Designing a nanobody against a Rikenellaceae methyltransferase

The target is methylated-DNA--[protein]-cysteine S-methyltransferase from Rikenellaceae, possibly a single domain of it.

Target sequence: MEIRYTTDRLSVRCVEYDFVQTAFGEMLTAWCCERERELCFATFTTYLGREAAFAELRALFASATMKKIDSKEDIITTPPQRILLAGTQFRLDVWRALLSIERGRTTTYAALAAIAGHPTAVRAVATSVGRNPISVIVPCHRIVPAAGGIGNYHSGAEIKRRLLEWEAR

Starting nanobody, numbered sequentially along the chain: EVQLQESGGGLVQAGGSLRLSCAASGRTSSIIVMGWFRQAPGKEREFVAEIGRFLGRTYYADSVKGRFTISRDNAKNTVYLQMNSLKPEDTAVYYCAAKHLQDLKRYYWGQGTQVTVSS

Predicted starting complex, target first:
């Protein structure tokens, strides 16, 4: 999987999107279309609904034309060849660190902050984890509280439980 | 941190049935999978069955499919193994196993319970 990082999310001018059914629920998926096709947004709609998910997409790529397409790509079963991560350098550091946590592993927010190069900024790291633009592919579900339990997840704790149970296999 | 206590083992005739229980205690809020392994004399410990705590998905070794059923009671942090149509080759020590959220590749083990199937 090829990963492109940018701090200039407003340079994204064209986004194609669809609502796609997956084994873990419906996702809003979006693809940058200025260059090679790159997955740039994915979130579950089950917890917050379609309108809230689309509002998140609009806010992330505020300068982009949004084109509804008929895409049947389930990114969980058929992972994308290319992704685009757009955000501040701090957020990119956190999301890059998330990508180093392999399937079948978990870690804490404090350990993630150290991996990201920001060991004293654990609260800001946790906020950046919750701002993950590409659910599942960038594995924020693999971060669990040191005190135990499942913790929070942007799309609801039930989806996080299901993802972790599936990855424990 | 997590303690697993098996019960329900014993002696049973071939073709009979037995039900194993495994109760978890300690830091149980972080358990994500529970299941059973078994070890016969002179053999390596082998997977029997497992059940997910949240989705309840079950998985079975081919040698026990259709004869064994795993189930759970999440309120009691307990899993059960119903073993039907028992054969002498099912004779083993049965170990309860659990996976914890902190490391999804690591098993916590119980002390084991003996199951003996006589002909």
């Amino acid at each position: 999987m090829e990963i492109r990082y940018t701090t200039d999310r407003l340079s994204v001018r064209c986004v194609e999107y669809d609502f796609v059914q997956t084994a873990f629920g419906e996702m809003l998926t979006a693809w940058c279309c200025e260059r090679e096709r790159e997955l740039c947004f994915a979130t579950f709609t089950t917890y917050l609904g379609r309108e809230a998910a689309f509002a998140e997409l609009r806010a992330l790529f505020a300068s982009a034309t949004m084109k509804k397409i008929d895409s049947k790509e389930d990114i969980i079963t058929t992972p994308p060849q290319r992704i685009l991560l757009a955000g501040t350098q701090f957020r990119l550091d956190v999301w890059r660190a998330l990508l180093s946590i392999e399937r079948g592993r978990t870690t804490t927010y404090a350990a993630l902050a150290a991996i990201a190069g920001h060991p004293t900024a654990v609260r800001a790291v946790a906020t950046s984890v919750g701002r993950n633009p590409i659910s599942v592919i960038v594995p924020c579900h693999r971060i669990v509280p040191a005190a135990g339990g499942i913790g929070n997840y942007h799309s609801g704790a039930e989806i996080k439980r299901r993802l972790l149970e599936w990855e424990a296999r | 941190e997590v303690q697993l206590q098996e019960s329900g083992g014993g002696l049973v005739q071939a073709g009979g049935s037995l039900r194993l229980s495994c109760a978890a205690s300690g830091r149980t809020s972080s358990i994500i999978v529970m299941g059973w392994f078994r070890q016969a004399p002179g053999k390596e410990r082998e997977f029997v069955a497992e059940i997910g705590r949240f989705l309840g998905r079950t998985y079975y070794a081919d040698s026990v499919k259709g004869r064994f059923t795993i189930s759970r009671d999440n309120a009691k942090n307990t899993v059960y193994l119903q073993m039907n149509s028992l054969k002498p080759e099912d004779t083993a020590v049965y170990y309860c196993a659990a996976k914890h959220l902190q490391d999804l590749k690591r098993y916590y083990w119980g002390q084991g319970t003996q199951v003996t199937v006589s002909s």

All structures and binding changes described here are computed predictions, not laboratory measurements.

1. The first design makes the change Leu55Thr in CDR2, where leucine rests against the target's Arg162 and Glu165 and hydrogen-bonds to Glu165 through its backbone. The change is predicted to improve binding, and the design becomes the incumbent. Threonine keeps those contacts and adds a side-chain hydrogen bond to Glu165, probably the source of the gain.

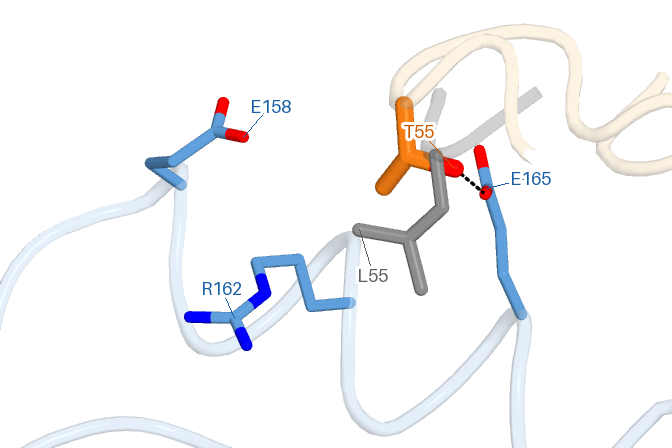
Leu55Thr beside target Glu158, Arg162 and Glu165, with the old side chain gray, the new one orange and target residues blue. Dashes in these pictures mark polar contacts in a single prediction; only those that persist from model to model count as bonds in the text.

2. Thr55Glu replaces that threonine, while Gln102Asn shortens a CDR3 residue that grazes the target's Thr106, Val144 and Pro145. The pair is predicted to impair binding and is dropped. Asn102 makes a backbone hydrogen bond to Thr106, and Glu55 forms a salt bridge with target Arg162. However, Glu55 also puts a negative charge where a hydroxyl bonded to Glu165, which may outweigh both gains.

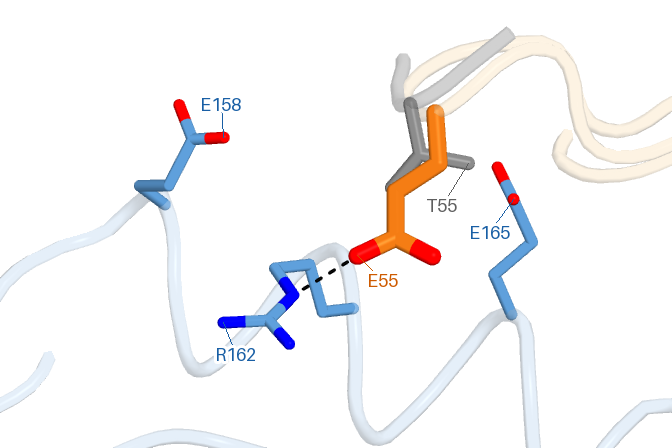
Thr55Glu with target Glu158, Arg162 and Glu165.

3. Arg53Leu alters a CDR2 residue whose backbone bonds to target Glu165. With it comes Leu101Ile in CDR3, where leucine lies against target Gly149 and Ile150 and makes a backbone bond to Thr106. Predicted binding improves, and both changes are kept. The backbone bonds survive, Ile101 touches target Val144, Ile150 and Leu164, and the binder's Arg27 and Phe54 gain contacts. Better hydrophobic packing may contribute, though neither change is isolated.

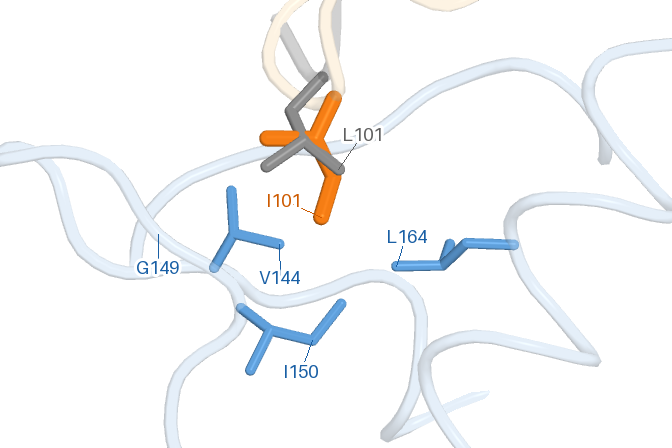
Leu101Ile among target Val144, Gly149, Ile150 and Leu164.

4. Ser30Asp in CDR1 is paired with Phe54Thr in CDR2. The serine bonds to the backbone of target Gly149; the phenylalanine covers target Glu158, Arg161 and Arg162 and bonds to Glu165 through its backbone. This design is predicted to improve binding and takes over as incumbent. Asp30 retains the Gly149 bond. Thr54 packs only against Arg161 but adds a side-chain bond to Glu165, suggesting that this charged helix rewards polar pairing over broad coverage.

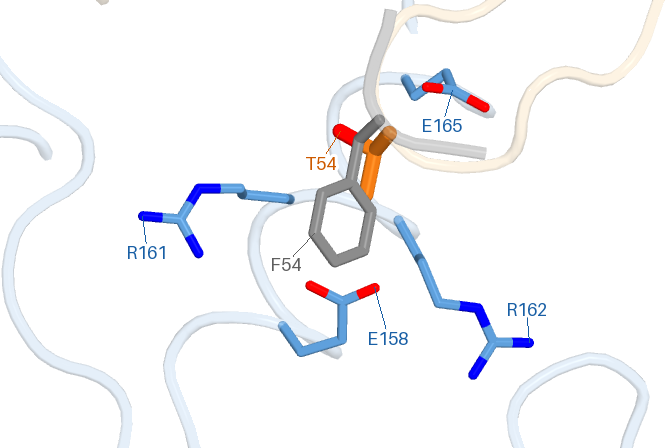
Phe54Thr with target Glu158, Arg161, Arg162 and Glu165.

5. Ile32Val trims a CDR1 side chain lying on the target's Arg161, Leu164 and Glu165, and Lys105Arg alters a CDR3 residue touching target Gly104. Together they are predicted to impair binding, so neither is retained. The new arginine forms a salt bridge with target Glu102 and bonds to the backbone of target Arg103, although it nears the target's own Arg105. Val32 only brushes Glu165 and Ala168, and the lost packing is a plausible cost.

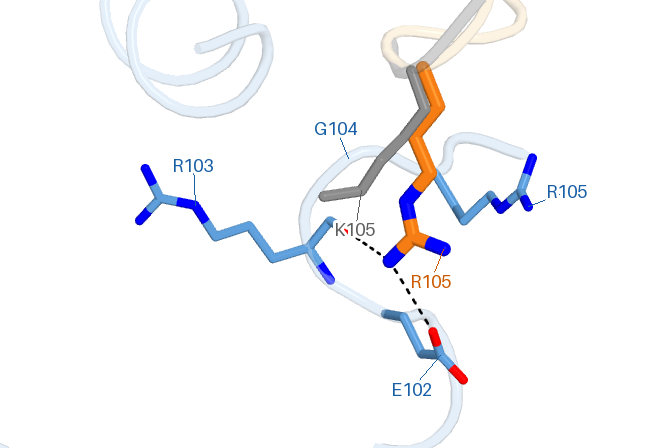
Lys105Arg with target Glu102, Arg103, Gly104 and Arg105.

6. Leu53Thr and Thr54Arg change neighbours whose backbones both bond to target Glu165; Thr54 also bonds to it by its side chain and touches Arg161. The design is predicted to impair binding severely and is discarded. It has no reliable modelled pose, so contacts cannot explain the result, though an arginine near the target's Arg161 and Arg162 could be repelled.

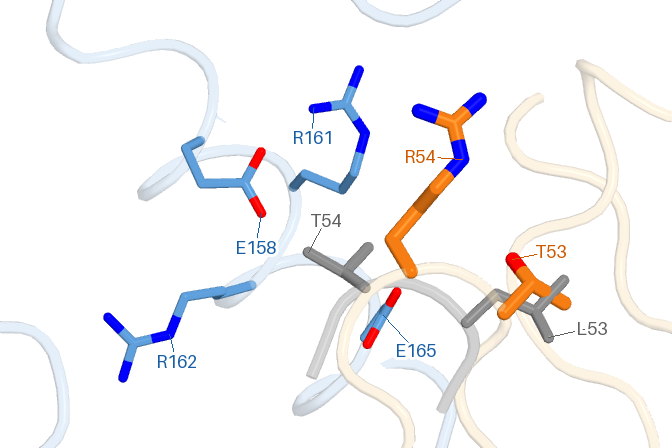
Thr54Arg and Leu53Thr with target Glu158, Arg161, Arg162 and Glu165.

7. Val33Phe enlarges a CDR1 residue that skims target Glu165 and Ala168, and Thr54Trp replaces the threonine bonded to Glu165. Predicted binding is greatly impaired, leaving the incumbent in place. Phe33 meets target Glu165, Ala168 and Arg169, and Trp54 spreads over Ile150, Arg161, Leu164 and Glu165. Yet the hydroxyl bond disappears, along with backbone bonds from the binder's Leu53 and Gln102, suggesting that the bulk displaces the loops.

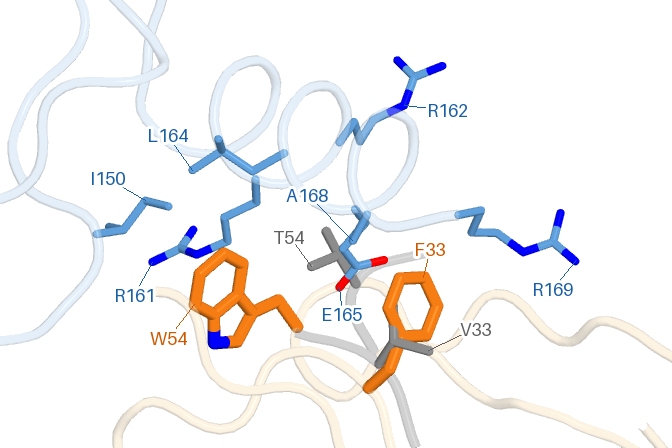
Thr54Trp and Val33Phe with target Ile150, Arg161, Arg162, Leu164, Glu165, Ala168 and Arg169.

8. Ile32Phe changes the residue on target Arg161, Leu164 and Glu165, while Thr55Ile replaces the other threonine bonded to Glu165. The combination is predicted to impair binding sharply and is set aside. Phe32 additionally reaches target Ile150, and Ile55 touches Arg162 and Glu165. But isoleucine has no hydroxyl, and the binder's Thr54 switches its side-chain bond to Arg161. Losing both hydroxyl bonds to Glu165 probably outweighs the extra packing.

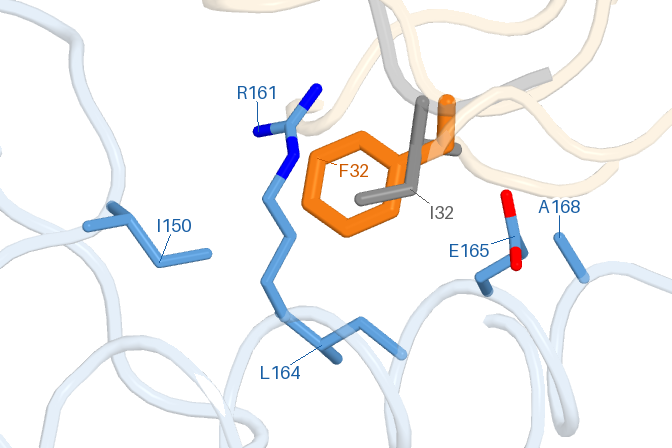
Ile32Phe with target Ile150, Arg161, Leu164, Glu165 and Ala168.

9. Leu53Ile and Thr54Ser are conservative changes to two residues bonded to target Glu165, the second also resting on Arg161. They are predicted to impair binding and go no further. Both backbone bonds persist, but Ser54 neither packs against Arg161 nor makes the side-chain bond. Threonine's methyl group may supply packing while holding its hydroxyl in position.

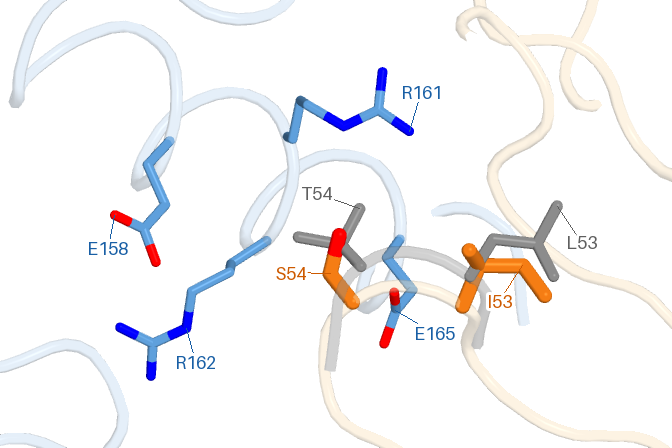
Thr54Ser and Leu53Ile with target Glu158, Arg161, Arg162 and Glu165.

10. Asp103Gly removes a CDR3 side chain that, in the incumbent, only lightly touches target Gly104 and Thr106. Predicted binding is essentially unchanged, and the aspartate stays. Glycine still grazes Thr106. The aspartate's salt bridge to target Arg105 in the starting design is already absent from the incumbent, so there is apparently little to lose.

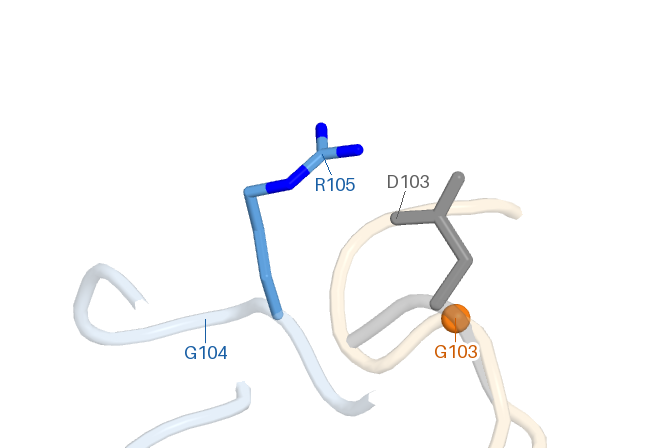
Asp103Gly with target Gly104 and Arg105.

11. Lys99Phe replaces a CDR3 lysine that touches target Ala168 and bonds to its backbone. Ile101Val shortens the residue against target Val144, Gly149 and Ile150. A large impairment of binding is predicted, and the design is rejected. Its placement is too uncertain to read contacts from, but phenylalanine cannot donate lysine's hydrogen bond, and valine offers less hydrophobic surface.

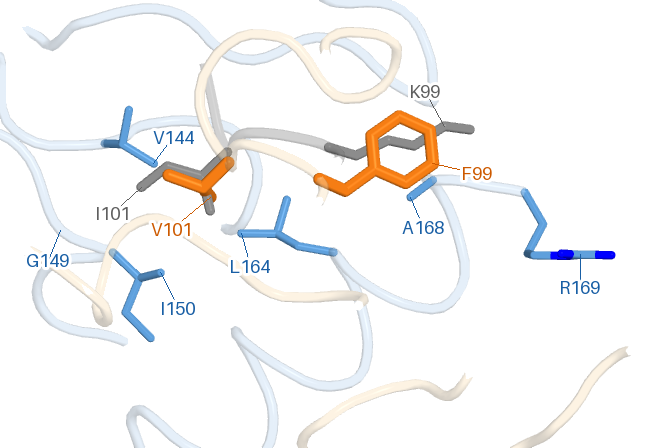
Ile101Val and Lys99Phe with target Val144, Gly149, Ile150, Leu164, Ala168 and Arg169.

12. Thr54Phe and Thr55Glu replace both threonines that hydrogen-bond to target Glu165. This is predicted to impair binding greatly, and the incumbent stands. Phe54 again covers target Glu158, Arg161 and Arg162, and Glu55 forms a salt bridge with Arg162, while the binder's Arg57 comes close to that same positive charge. As in design 8, neither position retains its side-chain bond to Glu165, a likely cause.

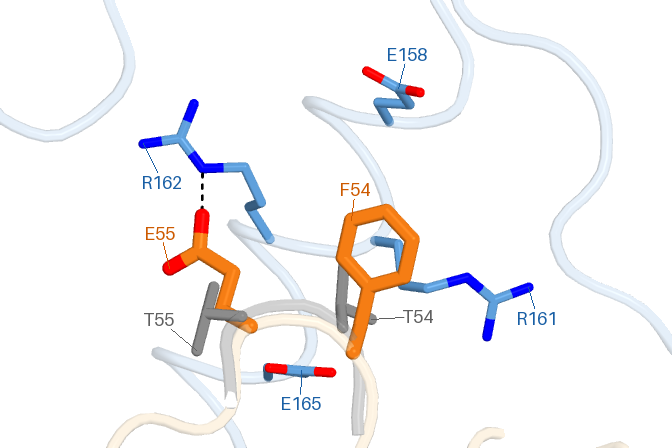
Thr54Phe and Thr55Glu with target Glu158, Arg161, Arg162 and Glu165.

13. Thr54Phe and Ile101Leu restore two starting residues, replacing a threonine bonded to target Glu165 and an isoleucine against target Val144, Gly149 and Ile150. The reversions are predicted to impair binding and are not adopted. Phe54 trades the hydroxyl bond for wider packing, and Leu101 touches Ile150 and Leu164 but not Val144 or Gly149. Either could matter, and the result agrees with designs 3 and 4.

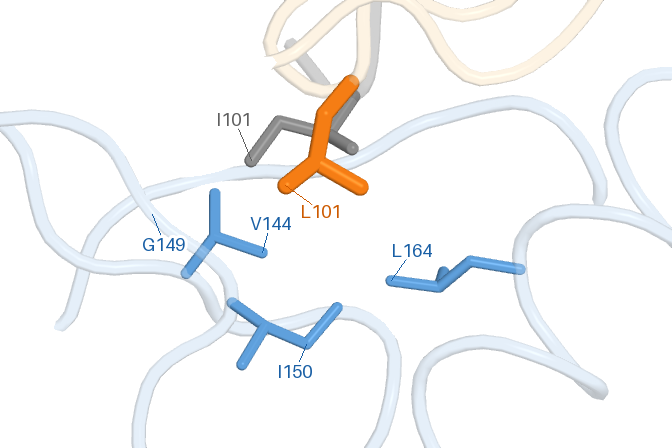
Ile101Leu with target Val144, Gly149, Ile150 and Leu164.

14. His100Leu alters a CDR3 residue with no persistent target contact, and Lys105Arg again replaces the lysine on target Gly104. The design is predicted to improve binding and becomes the incumbent. Leu100 also lacks lasting contact, while the arginine repeats its salt bridge to target Glu102 and its bond to the backbone of target Arg103. These plausibly help despite the target's nearby Arg105, which would implicate Ile32Val in design 5, although an indirect effect of Leu100 remains possible.

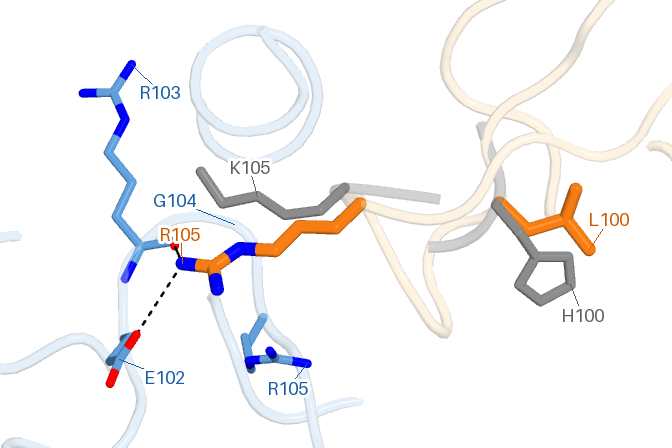
Lys105Arg and His100Leu with target Glu102, Arg103, Gly104 and Arg105.

15. Arg27Trp and Ile32Asp both change CDR1, where the arginine bonds to the backbone of target Ala147 and the isoleucine lies on target Arg161 and Glu165. Binding is predicted to be severely impaired, and both changes are dropped. No dependable pose emerges, so any reason is tentative: Arg27's bond is probably lost, and Asp32 would bring a negative charge near Glu165.

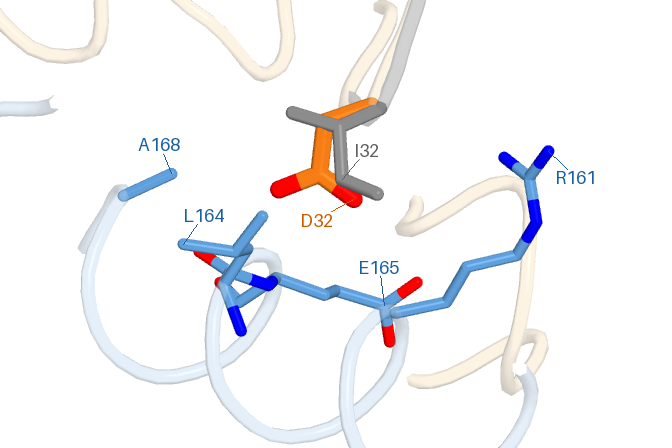
Ile32Asp laid onto the incumbent's pose, with target Arg161, Leu164, Glu165 and Ala168.

Design 14 is the best overall, with a confidently modelled interface and predicted binding far better than at the start. It carries Ser30Asp, Arg53Leu, Phe54Thr, Leu55Thr, His100Leu, Leu101Ile and Lys105Arg.

Final sequence: EVQLQESGGGLVQAGGSLRLSCAASGRTSDIIVMGWFRQAPGKEREFVAEIGLTTGRTYYADSVKGRFTISRDNAKNTVYLQMNSLKPEDTAVYYCAAKLIQDLRRYYWGQGTQVTVSS

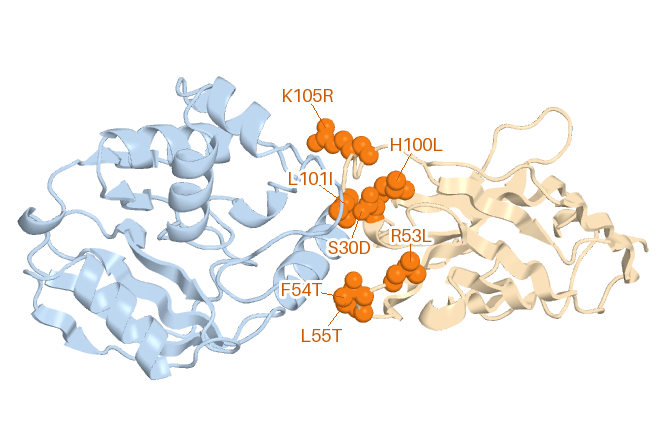
The final complex, with the target pale blue, the binder pale orange and side chains differing from the start as orange spheres.

The predictions favor a binder centred on the target's Glu165, with backbone hydrogen bonds from binder positions 53 to 55 and threonine hydroxyls at 54 and 55. They favor isoleucine at 32 against that helix, isoleucine at 101 against target Gly149 and Ile150, and arginine at 105 facing target Glu102. Since most changes come in pairs, only the gain from Thr55 is established on its own.

Around this core, the binder's Arg27, Asp30 and Lys99 bond to the target backbone at Ala147, Gly149 and Ala168. Its Glu50 and Tyr59 engage target Arg169, its Leu104 supplies hydrophobic packing, and its backbone at 101 and 102 bonds to target Thr106. Binder position 103 appears to need no side chain. The predictions disfavor designs that put bulky aromatics at 32, 33 or 54, introduce charge at 32, 54 or 55, or shorten 32 or 101, and especially those that give up both hydroxyl bonds to Glu165.